# Fitting a minibinder to a helix and loop of GrpB

Arg14 of the glutamate-rich protein GrpB offers a binder several kinds of contact: a positive charge, hydrogen bond donors and a long stem to lean against. In this design series it marked one end of the target site, which ran along a helix past Ala18, Lys21, Ile22 and Leu25 into a loop from Thr29 to Glu32.

Target sequence: MEEVVVMDYEPEWRHAFAQEKIKILSAMTGLEVRIEHIGSTAVQGLGAKPTIDIMAGVSELGLVDERYIRRLEQIGYEYVPKPEFPERMFFRRGLWRAGTHHLHIYRYQGKHWADQLLFREYLKKDTSTREQYFNLKKELEAQFKHDRVSYTNGKDDFIRSVIERARQDSDWMRQLDIGGE

Starting minibinder: RMREGDRAYILWDRESGYYFIVIFDANDNLVRVESEDRLRVRLEGDYIYAYSYAARREFRFRAEDVRR

Predicted structure:
């Protein structure tokens, strides 16, 4: 049974991402792709579950066909179909259900791509919000120690509110050049 | 965009904690150097110079050593 474990920030998370980026770039040879470190492990000083979240942006999801899915599988990224969410392709690498690396593929500069980067950048710039997020995760860890789904869902309202607040700071958001149509 | 035969390497600057992803083509020509920060890159002989605007510092490494 998998436990939810929230630990302090590990500088090695940045190194883990860089190593995966090289592998994913190679597996997606021939495709125009942008790769970003996202999620809590992308924010220095922010404690988190030790899962490395990786985001790849492509011009159209249909370009990631069976050829690329097979190549990603060959480097350990299992495709997990989510037919109810066609705007994302999701891949998982690591122990079953524990997952040490998650790959999210979205349309480059689309809504989901932009939301992920806005959240990351807001947490980087605003220490108070970053601390609130960490405290929320510790509360959720204590409440949902053996219920990963409830733990994940408990963060949704916070994440949404941060993104909404970030979008209202129009000058800052435009300087980031994230897109988001 | 990675092309067939391109190879990517990671170079770590242990003092600063900076890392660089360095990409060569199949003929060992430098294609690109990437980091988390914006860079200005130049090549002189077998040396790659990468200036980081965020760090306000220039890093230098030998292309042959990167591929090792």
């Amino acid at each position: 049974m998998e436990e939810v474990v929230v630990m302090d920030y590990e500088p090695e998370w940045r190194h883990a991402f860089a190593q995966e980026k090289i592998k994913i770039l190679s597996a997606m040879t021939g495709l125009e792709v942008r790769i970003e470190h996202i999620g809590s492990t992308a924010v220095q000083g922010l404690g988190a579950k030790p899962t490395i979240d990786i985001m790849a942006g492509v011009s159209e999801l249909g370009l990631v066909d069976e050829r690329y899915i097979r190549r990603l599988e060959q480097i350990g990224y299992e495709y997990v179909p989510k037919p109810e969410f066609p705007e994302r392709m999701f891949f998982r690498r690591g122990l079953w259900r524990a997952g040490t690396h998650h790959l999210h593929i979205y349309r480059y500069q689309g809504k989901h791509w932009a939301d992920q980067l806005l959240f990351r950048e807001y947490l980087k710039k605003d220490t108070s919000t970053r601390e609130q997020y960490f405290n929320l995760k510790k509360e959720l860890e204590a409440q949902f120690k053996h219920d990963r789904v409830s733990y994940t869902n408990g963060k949704d309202d916070f994440i949404r509110s941060v993104i909404e607040r970030a979008r209202q700071d129009s000058d800052w958001m435009r300087q980031l050049d994230i897109g988001g149509e | 965009r990675m092309r067939e035969g391109d190879r990517a390497y990671i170079l770590w600057d242990r003092e600063s904690g900076y890392y660089f992803i360095v990409i060569f083509d199949a003929n060992d020509n430098l294609v690109r150097v990437e980091s988390e920060d914006r860079l200005r890159v130049r090549l002189e002989g077998d040396y790659i110079y990468a200036y980081s605007y965020a760090a306000r510092r220039e890093f230098r490494f030998r292309a042959e050593d990167v591929r090792r």

The 68-residue binder laid its strands against the helix and its N-terminus along the loop. All structures and binding effects described here are computed predictions, and none was measured in an experiment.

## The N-terminus and the target loop

The first mutant carried R1M, replacing a binder arginine that hydrogen-bonded to the backbone of target Gly30. The edit made for a far better predicted binder and was carried forward. Met1 lay against target Gly30, Leu31 and Glu32, and its backbone formed a hydrogen bond with Glu32. A flexible, nonpolar side chain probably settled along this loop more easily than a charged one.

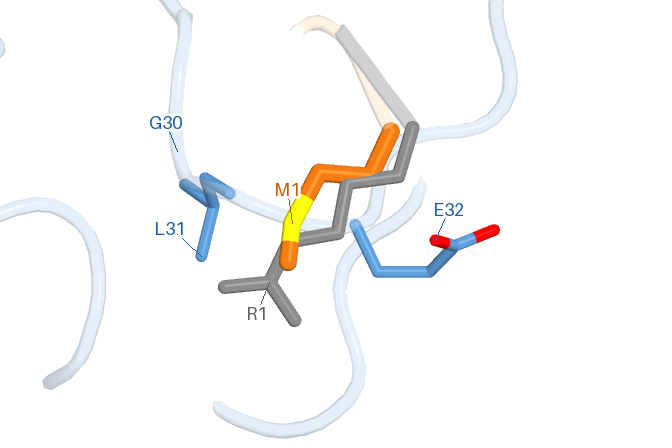
R1M beside target Gly30, Leu31 and Glu32, with the old side chain in gray, the new one in orange and target residues in blue. In every panel, a dashed line is a polar contact in that particular model; the text follows the consensus of the predictions, so the two can differ.

## The binder's strands and connecting loops

Y19R changed a tyrosine on the binder's second strand that rested on target Phe17 and Ala18. Predicted affinity worsened sharply, and the mutant could not be placed on the target with confidence. The aromatic ring likely covered a nonpolar patch where a charge would be costly to bury.

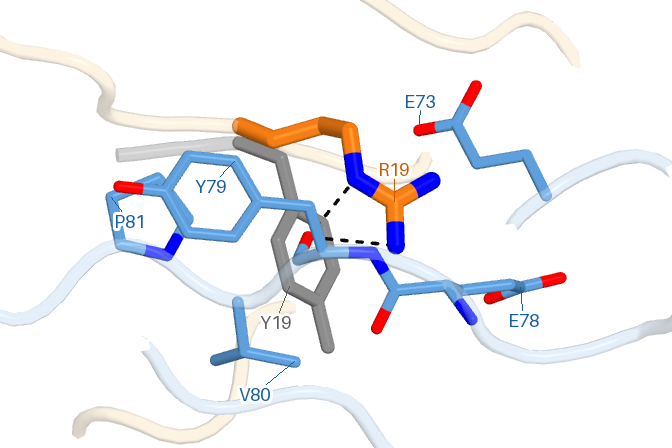
Y19R, with the old binder overlaid on the new pose, near target Glu73, Glu78, Tyr79, Val80 and Pro81.

The next mutant combined R3L, Y18S and E36W. Binder Arg3 had grazed target Thr29, while binder Tyr18 brushed target Arg14 and Glu36 formed a salt bridge with it. In the model, this form performed far worse than the best design so far. No reliable binding position emerged. Losing the salt bridge is a plausible cause, though the three edits cannot be separated.

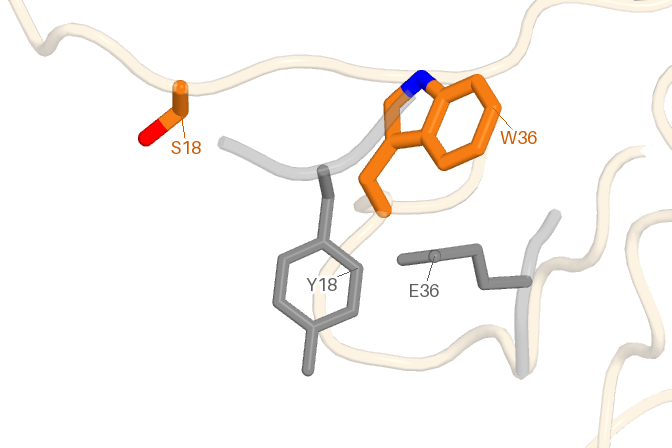
E36W and Y18S, with the old binder overlaid on the new pose and no target residue close enough to draw.

A55E put a negative charge on a binder loop, where alanine had made no lasting contact with the target. It was predicted to bind more tightly than the best design so far, and it was kept. Glu55 made no lasting contact either, but target Arg14 gained a hydrogen bond from the backbone of binder Ser16 and closer packing from Tyr18. The effect may have been indirect, as the contacts do not show how Glu55 helped.

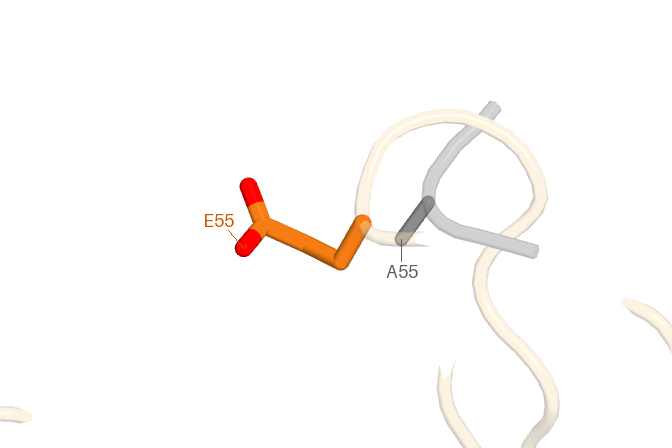
A55E, with no target residue close enough to draw.

S16D altered that binder serine, whose backbone bonded to target Arg14. As a variant of the best design so far, it was a much weaker predicted binder. The backbone bond survived, but binder Tyr18 lost its packing on target Arg14, as did Ile21 on target Ala18. An aspartate near an arginine looks attractive, yet here it may have distorted the loop and shifted the adjoining strand.

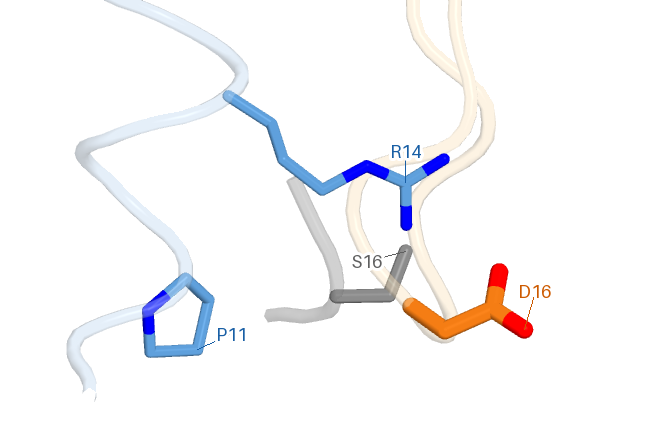
S16D beside target Pro11 and Arg14.

## Along Thr29 to Glu32

M2D replaced a binder methionine that lay on target Leu25 and Thr29 and shared a backbone-to-backbone hydrogen bond with Gly30. The edit greatly weakened computed affinity. Asp2 held no steady contact, and neighboring Met1 lost its packing on Gly30 and Leu31 and its bond to Glu32. A new salt bridge from binder Arg14 to target Glu12 did not compensate. The short, charged side chain probably suited Leu25 poorly and loosened the whole terminus.

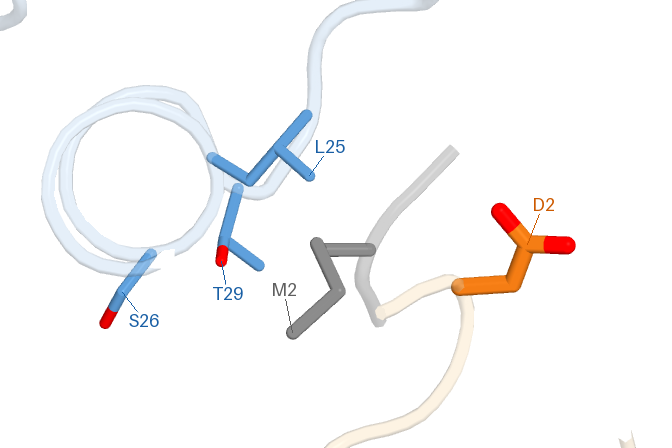
M2D beside target Leu25, Ser26 and Thr29.

M1R, E4D and S16D came together. Binder Met1 had covered target Gly30 to Glu32, Glu4 had skimmed Thr29, and the Ser16 backbone had bonded to target Arg14. The combination made for a far worse predicted binder. Arg1 bonded to the Gly30 backbone and touched Glu32, Asp4 still only skimmed Thr29, and Asp16 had no stable partner. Binder Tyr18 and Tyr19 also lost their packing on target Arg14, and Ile21 on Ala18. S16D had been costly alone, so it likely contributed.

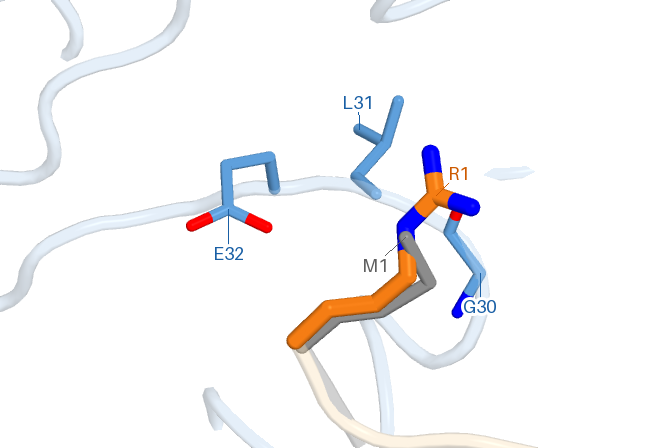
M1R from the triple mutant, beside target Gly30, Leu31 and Glu32.

M1R was then made alone, removing the methionine that spanned target Gly30, Leu31 and Glu32. Modelled affinity worsened. Arg1 retained only the packing on Glu32, which suggests that broad coverage of the loop was what methionine supplied.

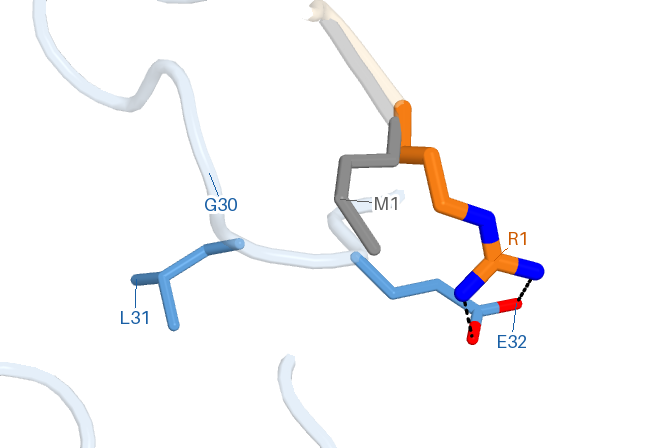
M1R beside target Gly30, Leu31 and Glu32.

E4P replaced the binder glutamate that lightly touched target Thr29. The proline form was predicted to perform worse than the best design so far. Pro4 sat more firmly on Thr29, but binder Ser16 and Tyr18 lost their hold on target Arg14, and Ile21 left Ala18. Proline's rigid backbone may have bought one local contact at the expense of the overall fit.

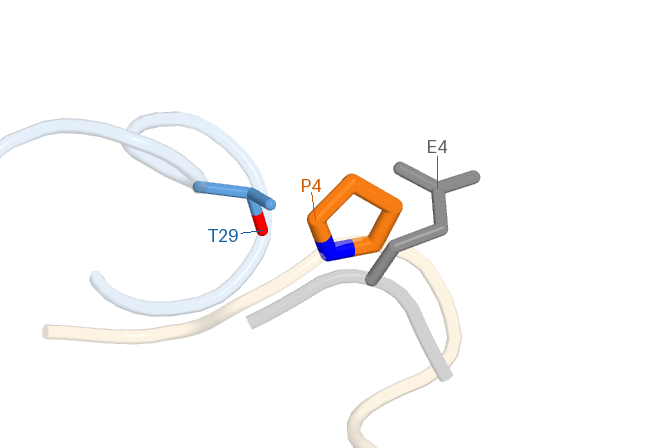
E4P beside target Thr29.

## The face of the helix

I10L, W12Y and Y18M changed the binder's first two strands. Ile10 had touched target Ala18, Gln19 and Ile22, Trp12 had both packed against and hydrogen-bonded to His15, and Tyr18 had leaned on target Arg14. The mutant came out as probably tighter than the best design so far in the predictions, and all three edits were carried forward.

Leu10 kept Ala18 and Gln19, Tyr12 rested on His15 without the hydrogen bond, and Met18 only grazed target Arg14. Elsewhere, binder Arg14 paired with target Glu12, binder Tyr19 gained a hydrogen bond to Lys21, and the backbone bond to target Arg14 passed from Ser16 to Gly17. Binder Tyr19 stopped packing on target Arg14, and Ile21 on Ala18. The gain may reflect a resettling of the strands on the helix, and no single edit can take the credit.

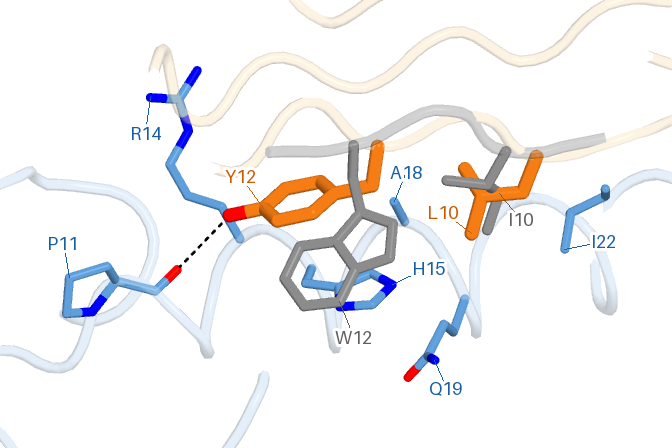
I10L and W12Y beside target Pro11, Arg14, His15, Ala18, Gln19 and Ile22.

M2Y, E34Y and E36W introduced three aromatic side chains. Binder Met2 had contacted target Leu25, Thr29 and Gly30, while Glu34 formed a salt bridge with target Lys21, and Glu36 with target Arg14 and Lys124. This variant was a much weaker predicted binder, and its placement on the target was uncertain. Removing both acidic partners of those positive residues probably hurt, although Tyr2 could also have been responsible.

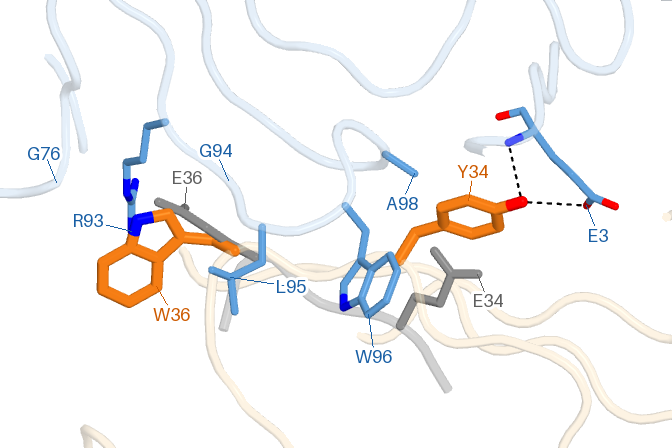
E36W and E34Y, with the old binder overlaid on the new pose, near target Glu3, Gly76, Arg93, Gly94, Leu95, Trp96 and Ala98.

## The edges and middle of the site

M1R was tried with the new strand residues in place, where binder Met1 still lay along target Gly30 to Glu32. The edit weakened predicted affinity. Arg1 touched Glu32 and now formed a salt bridge with it, but gave up Gly30, Leu31 and the backbone bond. Water competes for exposed charges, so the ion pair was probably worth less than the contacts it replaced.

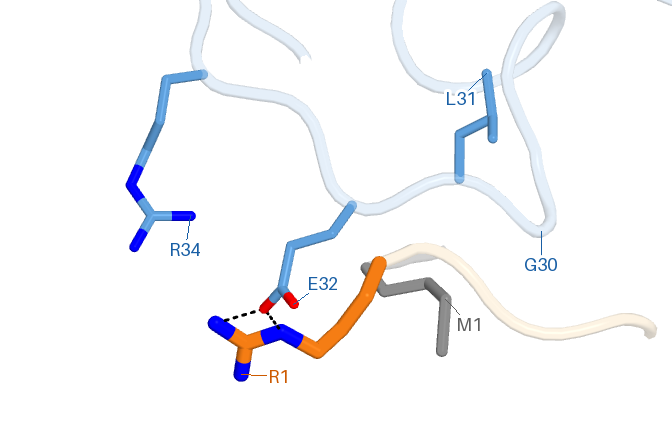
M1R beside target Gly30, Leu31, Glu32 and Arg34.

M2Y alone swapped out the binder methionine that rested on target Leu25 and Thr29 and bonded through its backbone to Gly30. It made for a far worse binder in the model. Tyr2 preserved those contacts and added Ser26, but binder Tyr19 lost target Lys21, and binder Ile21 lost Leu25. The stiff ring may have propped the second strand away from the helix.

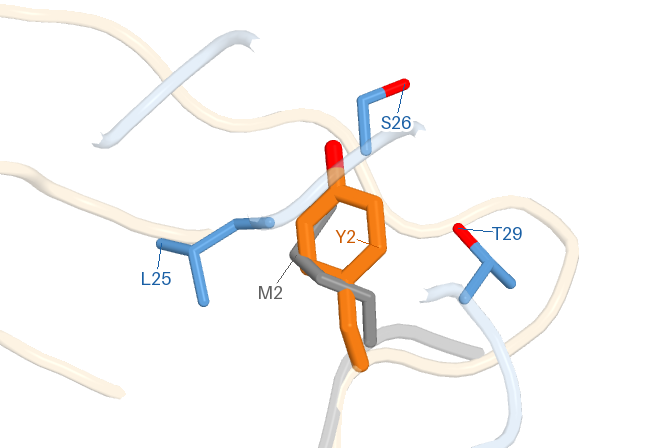
M2Y beside target Leu25, Ser26 and Thr29.

R14N replaced the binder's own Arg14, which formed a salt bridge with target Glu12. Computed affinity fell. Asn14 found no steady partner, presumably because it lacked both the reach and the charge.

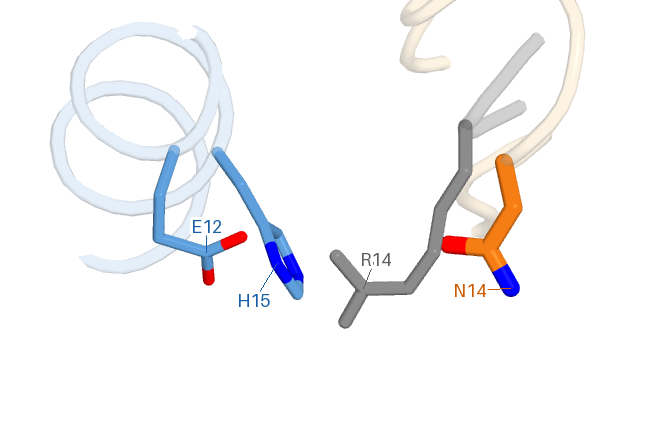
Binder edit R14N beside target Glu12 and His15.

A8L enlarged a residue on the binder's first strand that sat against target Ile22. This form was predicted to perform far worse than the best design so far. Leu8 still touched Ile22, but binder Tyr19 lost Lys21 and binder Ile21 lost Leu25. New packing appeared between binder Glu34 and Lys21 and between binder Arg68 and Ile22, while binder Arg32 came close to the like-charged target Arg34. Leucine probably acted as a wedge in a space that suited alanine.

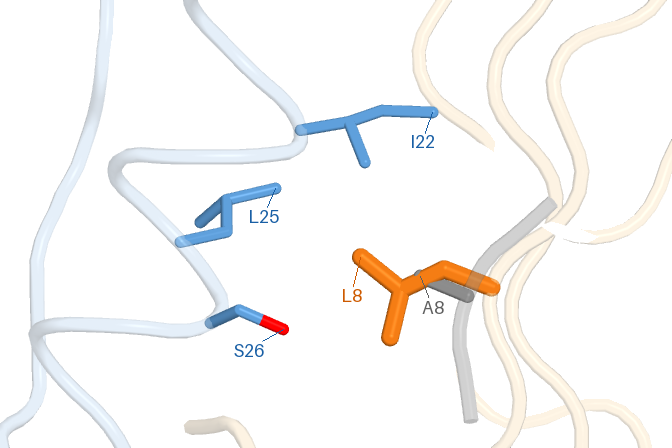
A8L beside target Ile22, Leu25 and Ser26.

## What GrpB wants from a binder

The best design overall carried R1M, I10L, W12Y, Y18M and A55E. It was predicted to bind far better than the start, with a confidently modelled interface.

Final sequence: MMREGDRAYLLYDRESGMYFIVIFDANDNLVRVESEDRLRVRLEGDYIYAYSYAERREFRFRAEDVRR

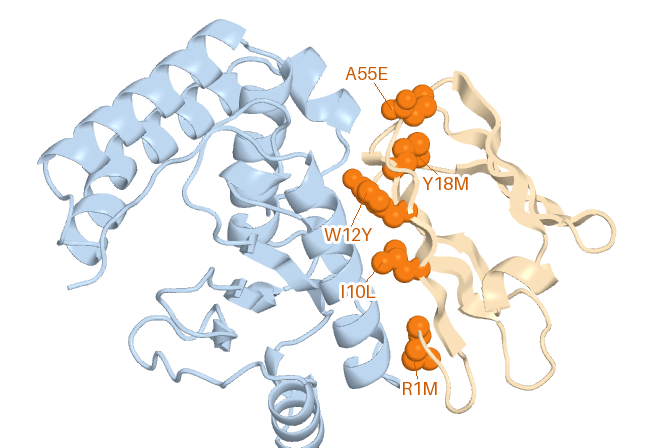
The final complex, with the target in pale blue, the binder in pale orange and side chains that differ from the start as orange spheres.

Along target Leu25 and the following loop, the predictions favored flexible, nonpolar methionines at binder positions 1 and 2. Against the helix, they favored a small Ala8 opposite Ile22 and an aromatic Tyr19 over Phe17, Ala18 and Lys21, with the unedited binder Ile21 packed alongside. Leu10, Tyr12 and Met18 were favored as a set, and Glu55 for reasons the contacts left unclear.

Complementary charges completed the interface: binder Arg14 with target Glu12, Glu34 with target Lys21, and Glu36 with target Arg14 and Lys124. Only the first pairing was tested alone.

The predictions disfavored arginine at binder positions 1 and 19, aspartate at 2 and 16, proline at 4, and added bulk at 2 and 8. They repeatedly preferred keeping the second strand seated on the helix to gaining a contact elsewhere.